Side-chain requirements of a nanobody against the BH0206 protein

The site on the BH0206 protein of Bacillaceae posed a problem of mixed chemistry. Its strands placed nonpolar residues among glutamates, and its loops carried both arginine and aspartate, so a binder had to cover oily surface while accommodating charges of either sign. All structures and binding effects described here were computed, and none was measured.

Target sequence: MAQQQPTVNLNDVVKNHASPPPCDSLLKIDIIEAVKGQATAIWQPDASFVNGVGVVMGGFVSSAADVAMAYAVASILNEKQTFGSIHLHTTFHRPVFPGRVTVIANVKKQGRSVSYVEAELFQRDRLVATSVSSVIIKEIN

Starting nanobody: EVQLVESGGGLVQAGESLRLSCAASGSNDEIVYMGWYRQPPGKQREGVAAIIGSSYLRYAESVKGRFAISKANAKNTVYLQMNSLRPEDTAVYYCKVITSEDPYWGQGTQVTVSS

Folding the sequences together gives this model.
Amino acid sequence: MAQQQPTVNLNDVVKNHASPPPCDSLLKIDIIEAVKGQATAIWQPDASFVNGVGVVMGGFVSSAADVAMAYAVASILNEKQTFGSIHLHTTFHRPVFPGRVTVIANVKKQGRSVSYVEAELFQRDRLVATSVSSVIIKEIN
Amino acid sequence: EVQLVESGGGLVQAGESLRLSCAASGSNDEIVYMGWYRQPPGKQREGVAAIIGSSYLRYAESVKGRFAISKANAKNTVYLQMNSLRPEDTAVYYCKVITSEDPYWGQGTQVTVSS
């Protein structure tokens, strides 16, 4: 086996201030809280996130939602469990601009093998996007 | 560090009103969330109402039209006006504040609604 990236326990990032996955740093997103299926993140896209029409690219908006939802899901898993996304659907309600975005994610239903999670993104006192995802829960071997 | 001071709970009859307040002090960090949760007897804590940012309001479906959340910007104080109270609104009500740095919970205040 060639080199692999080290895995990151998302609960340790929040609870123990462990280093986050590299993608959190790339996206400029910080998780403030993740407990009992809820996560709150502060996302701070800068000008490098802007697309050719002058707003933050929708793919980054969806990625910020995805990160927050991942922490919400991790907060209800034990150390022998992992998860993977089945789908990610984002509705863009308003343009997003550089600056602070608050992301709130909630696990809405926890099934035996599949969990449903939602995220809401807020900027300048407006709901700018919503996202939903289904994740499959797997045991780590 | 933020300190939260809650007040306004008590015992009331069904159909009456109460107003809860929660004053936040002790931090220069920007407040991004102010709201209320409740824990009914023998049940898990659940969200009731929140202000996200300075003015975006959220309500649980069970309280829409009966409860109103508001805040006094100059005092970092959030209020919950609870009208048309029902016995199922009986719970310990908790203030929650999230800053750009940390979440904070109040100590809780009991609301009891008798029939």
């Amino acid at each position: 086996m060639a080199q692999q990236q080290p895995t990151v326990n998302l609960n340790d990032v929040v609870k123990n201030h462990a280093s986050p996955p590299p993608c959190d740093s790339l996206l400029k997103i910080d998780i403030i809280e993740a407990v009992k299926g809820q996560a709150t993140a502060i996302w701070q896209p800068d000008a490098s996130f802007v697309n050719g029409v002058g707003v933050v690219m929708g793919g980054f908006v969806s990625s910020a939602a995805d990160v927050a939802m991942a922490y919400a899901v991790a907060s209800i898993l034990n150390e022998k469990q992992t998860f993977g996304s089945i789908h990610l659907h984002t509705t863009f309600h308003r343009p997003v601009f550089p600056g602070r975005v608050t992301v709130i994610a909630n696990v809405k239903k926890q099934g035996r093998s599949v969990s449903y999670v939602e995220a809401e993104l807020f900027q300048r006192d407006r709901l700018v996007a919503t996202s939903v995802s289904s994740v499959i829960i797997k045991e780590i071997n | 560090e933020v300190q939260l001071v809650e007040s306004g709970g008590g015992l009331v009859q069904a159909g009456e009103s109460l107003r809860l307040s929660c004053a936040a002090s002790g931090s220069n960090d920007e407040i991004v969330y102010m709201g209320w949760y409740r824990q009914p007897p023998g049940k898990q804590r659940e969200g009731v109402a929140a202000i996200i940012g300075s003015s975006y309001l959220r309500y649980a479906e069970s309280v829409k039209g009966r409860f109103a959340i508001s805040k006094a910007n100059a005092k970092n104080t959030v209020y919950l006006q609870m009208n048309s109270l029902r016995p199922e609104d009986t719970a310990v009500y908790y203030c929650k504040v999230i800053t750009s740095e940390d979440p904070y919970w109040g100590q809780g205040t009991q609301v009891t609604v008798s029939s």

Residues were numbered sequentially along each chain, without an antibody numbering scheme. Initially, the binder's CDR2 lay against target I104, F122 and L127, with polar links to D125 and E120. CDR1 met target I42 and R100, and CDR3 met I32, E33 and T40. Each candidate carried swaps in the binder and was compared with the parent sequence, the best design up to that point.

With G53Y/I98H, the target was predicted to be held far more weakly. In CDR2, G53 had only grazed target D125, while I98 in CDR3 had rested on target I32 and T40. No reliable pose emerged, and the candidate was dropped. A bulky ring at 53 or a polar one at 98 could have been responsible.

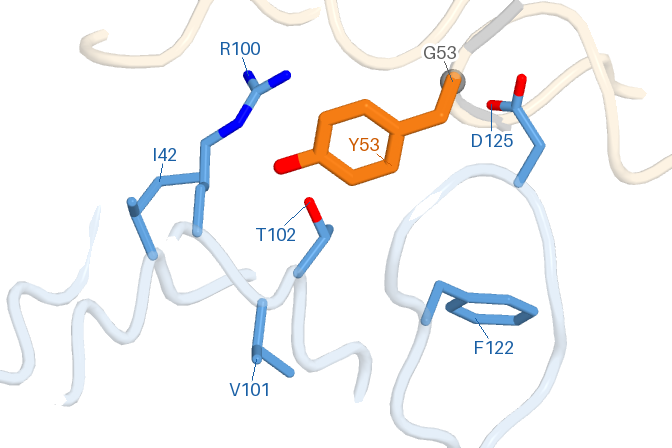
G53Y overlaid on the earlier pose near target R100, T102, F122 and D125, with old side chains gray, new ones orange and target residues blue. Here and below, any dashes link polar atoms that lie close in one sampled model; only those that persist from model to model count as bonds in the text.

Y56E gave roughly equal predicted affinity. The CDR2 tyrosine had covered target F122 and L127, whereas glutamate made no lasting contact. Because the binder also adopted a different pose, this did not show that the ring was dispensable in the original one. The parent sequence stood.

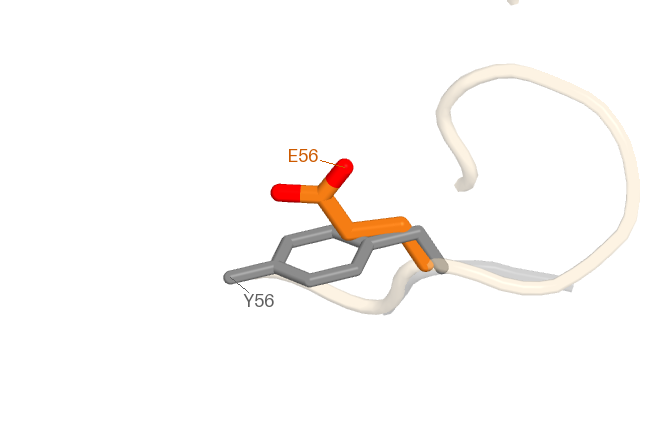
Y56E with the old binder overlaid on the new pose, where no target residue is near enough to be drawn.

S55T/K96A made a much worse binder in the model and was discarded. S55 in CDR2 had brushed target D125, and K96 in CDR3 had formed a salt bridge with target E33. The candidate could not be placed with confidence. Losing that charge pair was a plausible cause, though the added branch at 55 was not excluded.

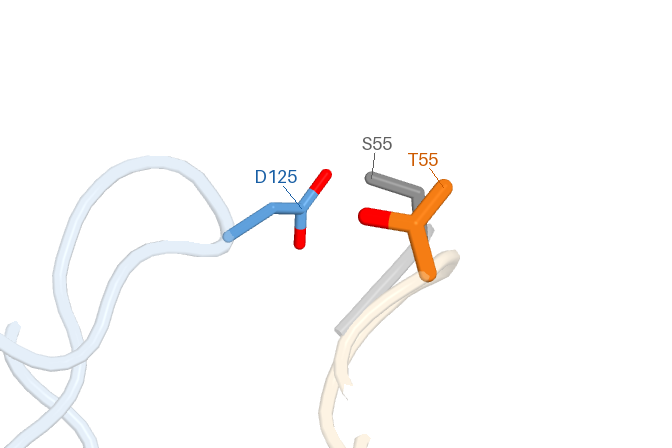
S55T beside target D125.

The G53E variant was computed to be a far stronger binder. Where glycine had scarcely reached target D125, glutamate formed a salt bridge with target R100, hydrogen-bonded to T102 and lay against F122 and D125. These gains apparently outweighed the nearby negative charge of D125. The candidate became the parent sequence.

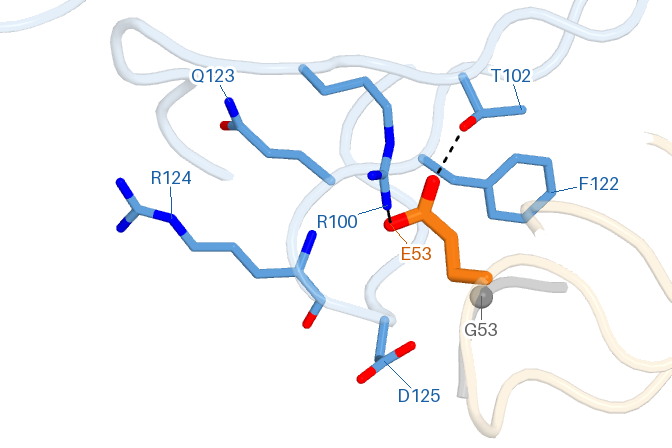
G53E among target R100, T102, F122 and D125.

Predicted binding under S55G was severely impaired. In the parent sequence, S55 now made a backbone hydrogen bond to target D125, but the glycine variant had no dependable pose and was set aside. Since glycine retains the backbone groups, greater flexibility in CDR2 was a likely explanation.

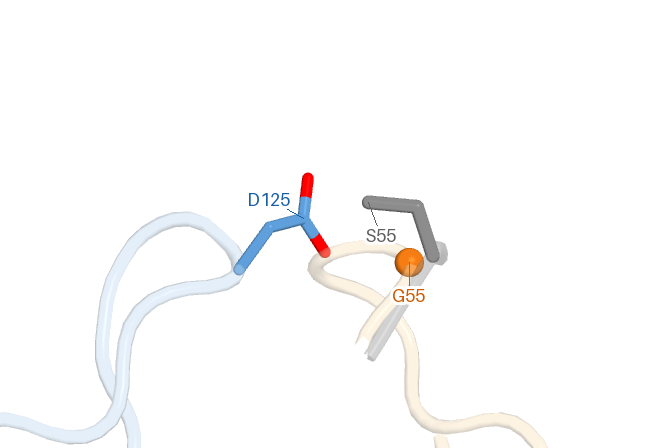
S55G overlaid on the earlier pose beside target D125.

Adopting Y56F/S100G was expected to loosen the hold on the target greatly. Y56 had lain on target F122 and L127, and the binder's S100, in CDR3, had skimmed target I32 and I42. No convincing complex formed, and neither swap was kept. The missing tyrosine hydroxyl could not be separated from a possibly floppier CDR3.

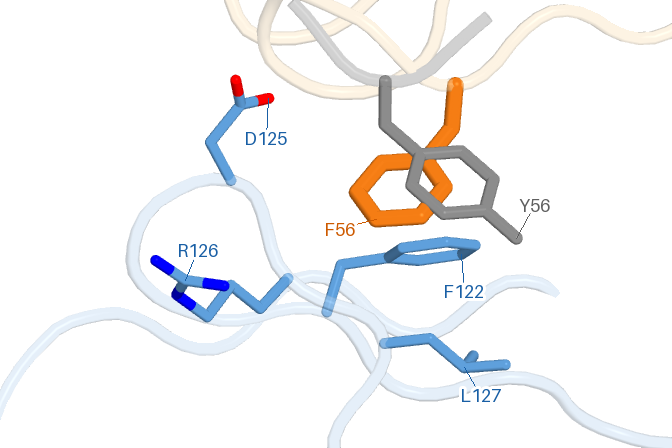
Y56F near target F122, D125, R126 and L127.

S55G/I98L brought a large loss in predicted affinity and was rejected. With no reliable pose, neither the S55 bond to target D125 nor the I98 packing on target I32 and T40 could be followed. S55G had been as damaging alone, so little was learned about leucine.

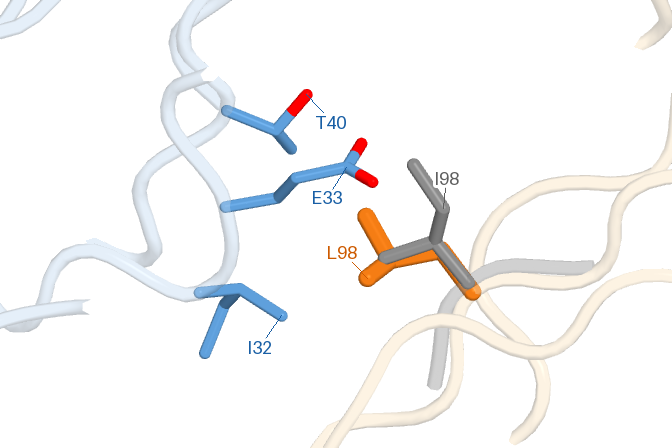
I98L overlaid on the earlier pose near target I32, E33 and T40.

S54G yielded a worse binder by prediction. This CDR2 serine had hydrogen-bonded to target D125 through both backbone and side chain, while glycine kept no stable contact. Binder E53 also shifted its packing from target D125 to T102. The serine, which was retained, seemed to secure CDR2 against the aspartate.

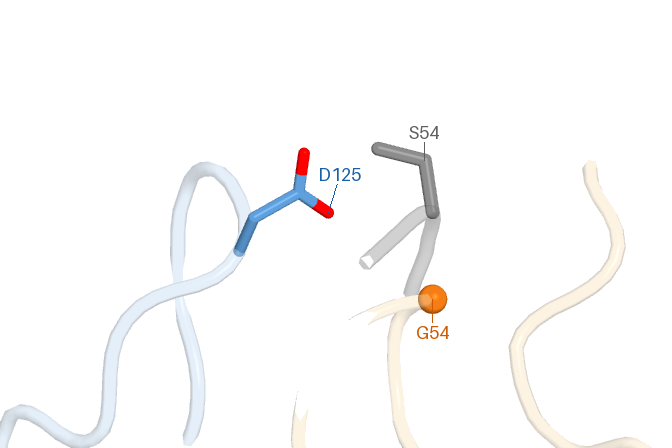
S54G beside target D125.

The E53D/D102Y variant was modelled as much the weaker binder and was not kept. E53 had linked target R100, T102 and F122, whereas the binder's D102, in CDR3, had only grazed target I32. The pose became uncertain. Aspartate, one carbon shorter, may have lacked the necessary reach, but the new tyrosine could also have interfered.

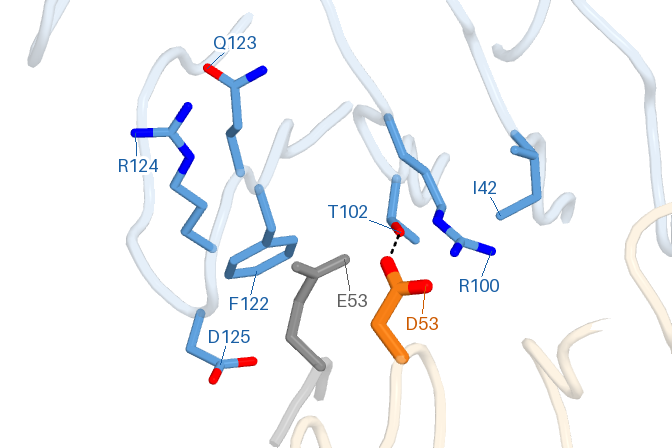
E53D near target R100, T102, F122 and D125.

Computed binding under Y33I/E101K was improved. In CDR1, Y33 had made no consistent contact, but isoleucine settled on target I104, a natural nonpolar partner. In CDR3, lysine touched target I32 as lightly as glutamate had, although its charge may have suited the nearby acidic residues. Binder E53 also gained a hydrogen bond to the backbone of target D125. Neither swap was tested alone, and both entered the parent sequence.

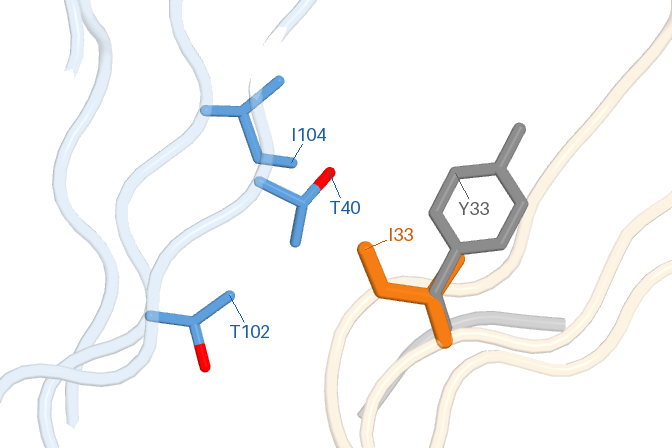
Y33I near target T40, T102 and I104.

With Y56F/T99K, the target was predicted to be held about as tightly. Phenylalanine still covered target F122 and L127 and added D125 and R126, while lysine in CDR3 lost threonine's faint contact with target I32. Binder K101 gained a salt bridge with target D30, but binder I33 left target I104 and binder P103 left target E33. The parent sequence was unchanged. The hydroxyl at 56 appeared unnecessary here, casting some suspicion on the earlier S100G.

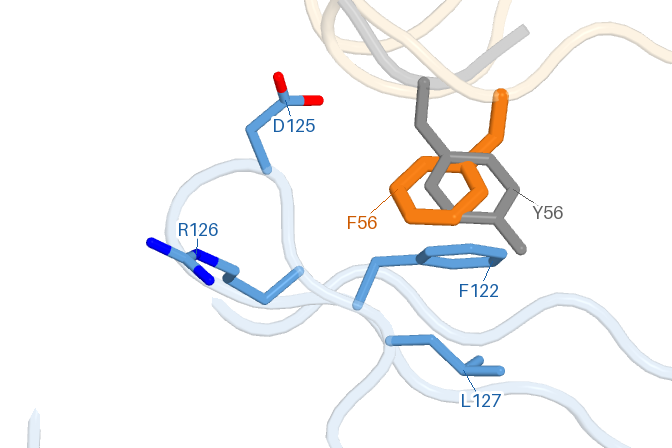
Y56F against target F122, D125, R126 and L127.

Y56G/K101F produced a steep fall in predicted affinity and was abandoned. It removed the ring lying on target F122 and L127 and replaced a lysine at the edge of target I32, leaving no trustworthy pose. Glutamate had been tolerated at 56 in another pose, so glycine's flexibility or the swap at 101 may have mattered alongside the lost packing.

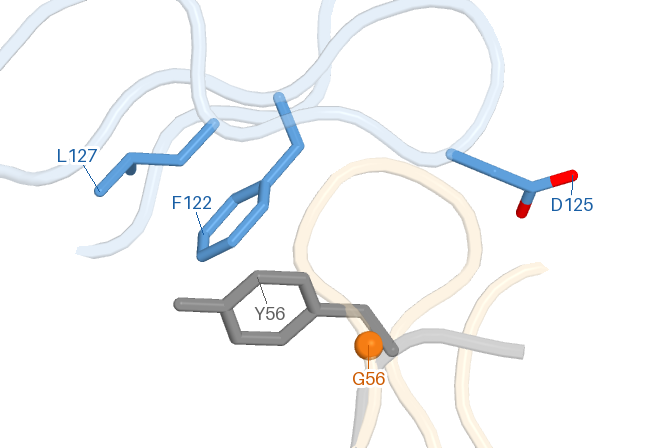
Y56G overlaid on the earlier pose near target F122, D125 and L127.

S100D/D102G left modelled binding essentially unchanged. Before and after, both CDR3 positions only brushed target I32, with binder position 100 also skimming target I42. Such peripheral contacts probably explained the tolerance. The parent sequence remained.

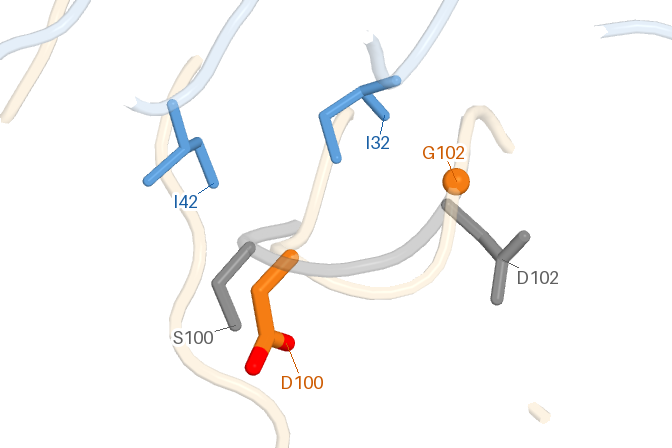
S100D/D102G near target I32 and I42.

The V32I/E53S variant was predicted to be the weaker binder and was dropped. In CDR1, the binder's V32 had rested on target I42 and R100, but isoleucine met target T102 instead. Serine at 53 merely lay against target D125, giving up the salt bridge to R100 and hydrogen bonds to T102 and the backbone of R124 and D125. That lost network offered a reasonable explanation, though V32I may have contributed.

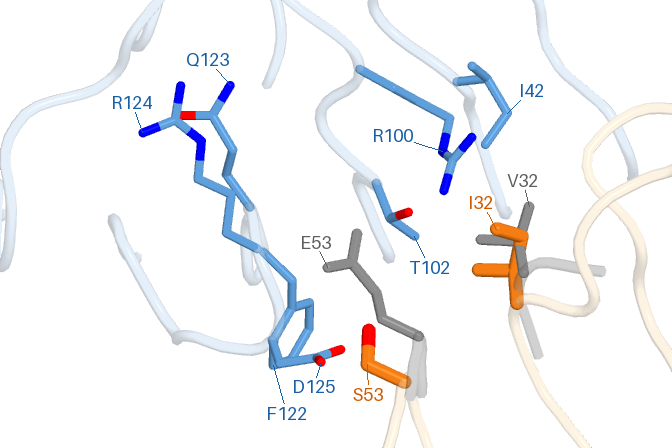
V32I/E53S near target I42, R100, T102, F122 and D125.

Predicted binding under R58K/S100T was improved. Lysine in CDR2 preserved the salt bridge to target E120, and threonine added a light touch on target R100 to those on I32 and I42. These small differences did not clearly explain the gain. Both swaps were carried forward.

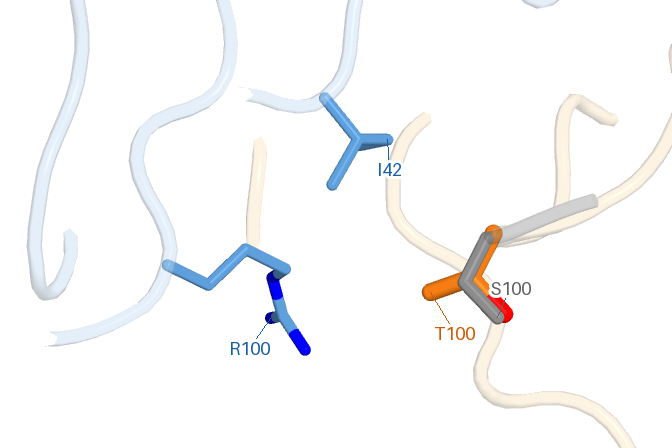
S100T near target I42 and R100.

That candidate was the best overall. It combined Y33I/G53E/R58K/S100T/E101K and was predicted to bind far better than the starting nanobody, with a confidently modelled interface.

Final nanobody: EVQLVESGGGLVQAGESLRLSCAASGSNDEIVIMGWYRQPPGKQREGVAAIIESSYLKYAESVKGRFAISKANAKNTVYLQMNSLRPEDTAVYYCKVITTKDPYWGQGTQVTVSS

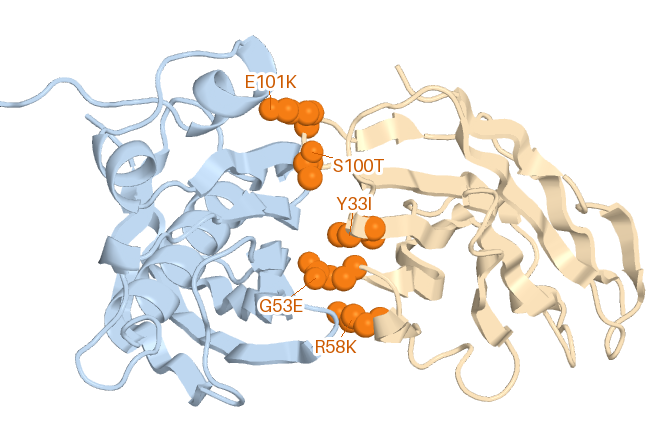
The whole final complex, with the target pale blue, the binder pale orange and side chains differing from the start as orange spheres.

The predictions favored an interface centered on CDR2. Glutamate at binder position 53 supplied the clearest gain, reaching target T102, F122 and the R124–D125 backbone, although in the final model only binder E30 kept a salt bridge with target R100. Serines at 54 and 55 held target D125, and either tyrosine or phenylalanine at 56 covered F122 and L127. Around this core, the models retained aliphatic side chains at binder positions 32, 33, 52 and 98 against target I42, I104, F122 and I32, positive charges at 58 and 96 opposite target E120 and E33, and binder Y37 bonded to target Q38. Binder positions 99 to 102 allowed more variety. The predictions argued most directly against glycine at 54 or 55, and, on evidence from paired swaps only, against shortening E53, removing the charge at 96 or placing glycine at 56.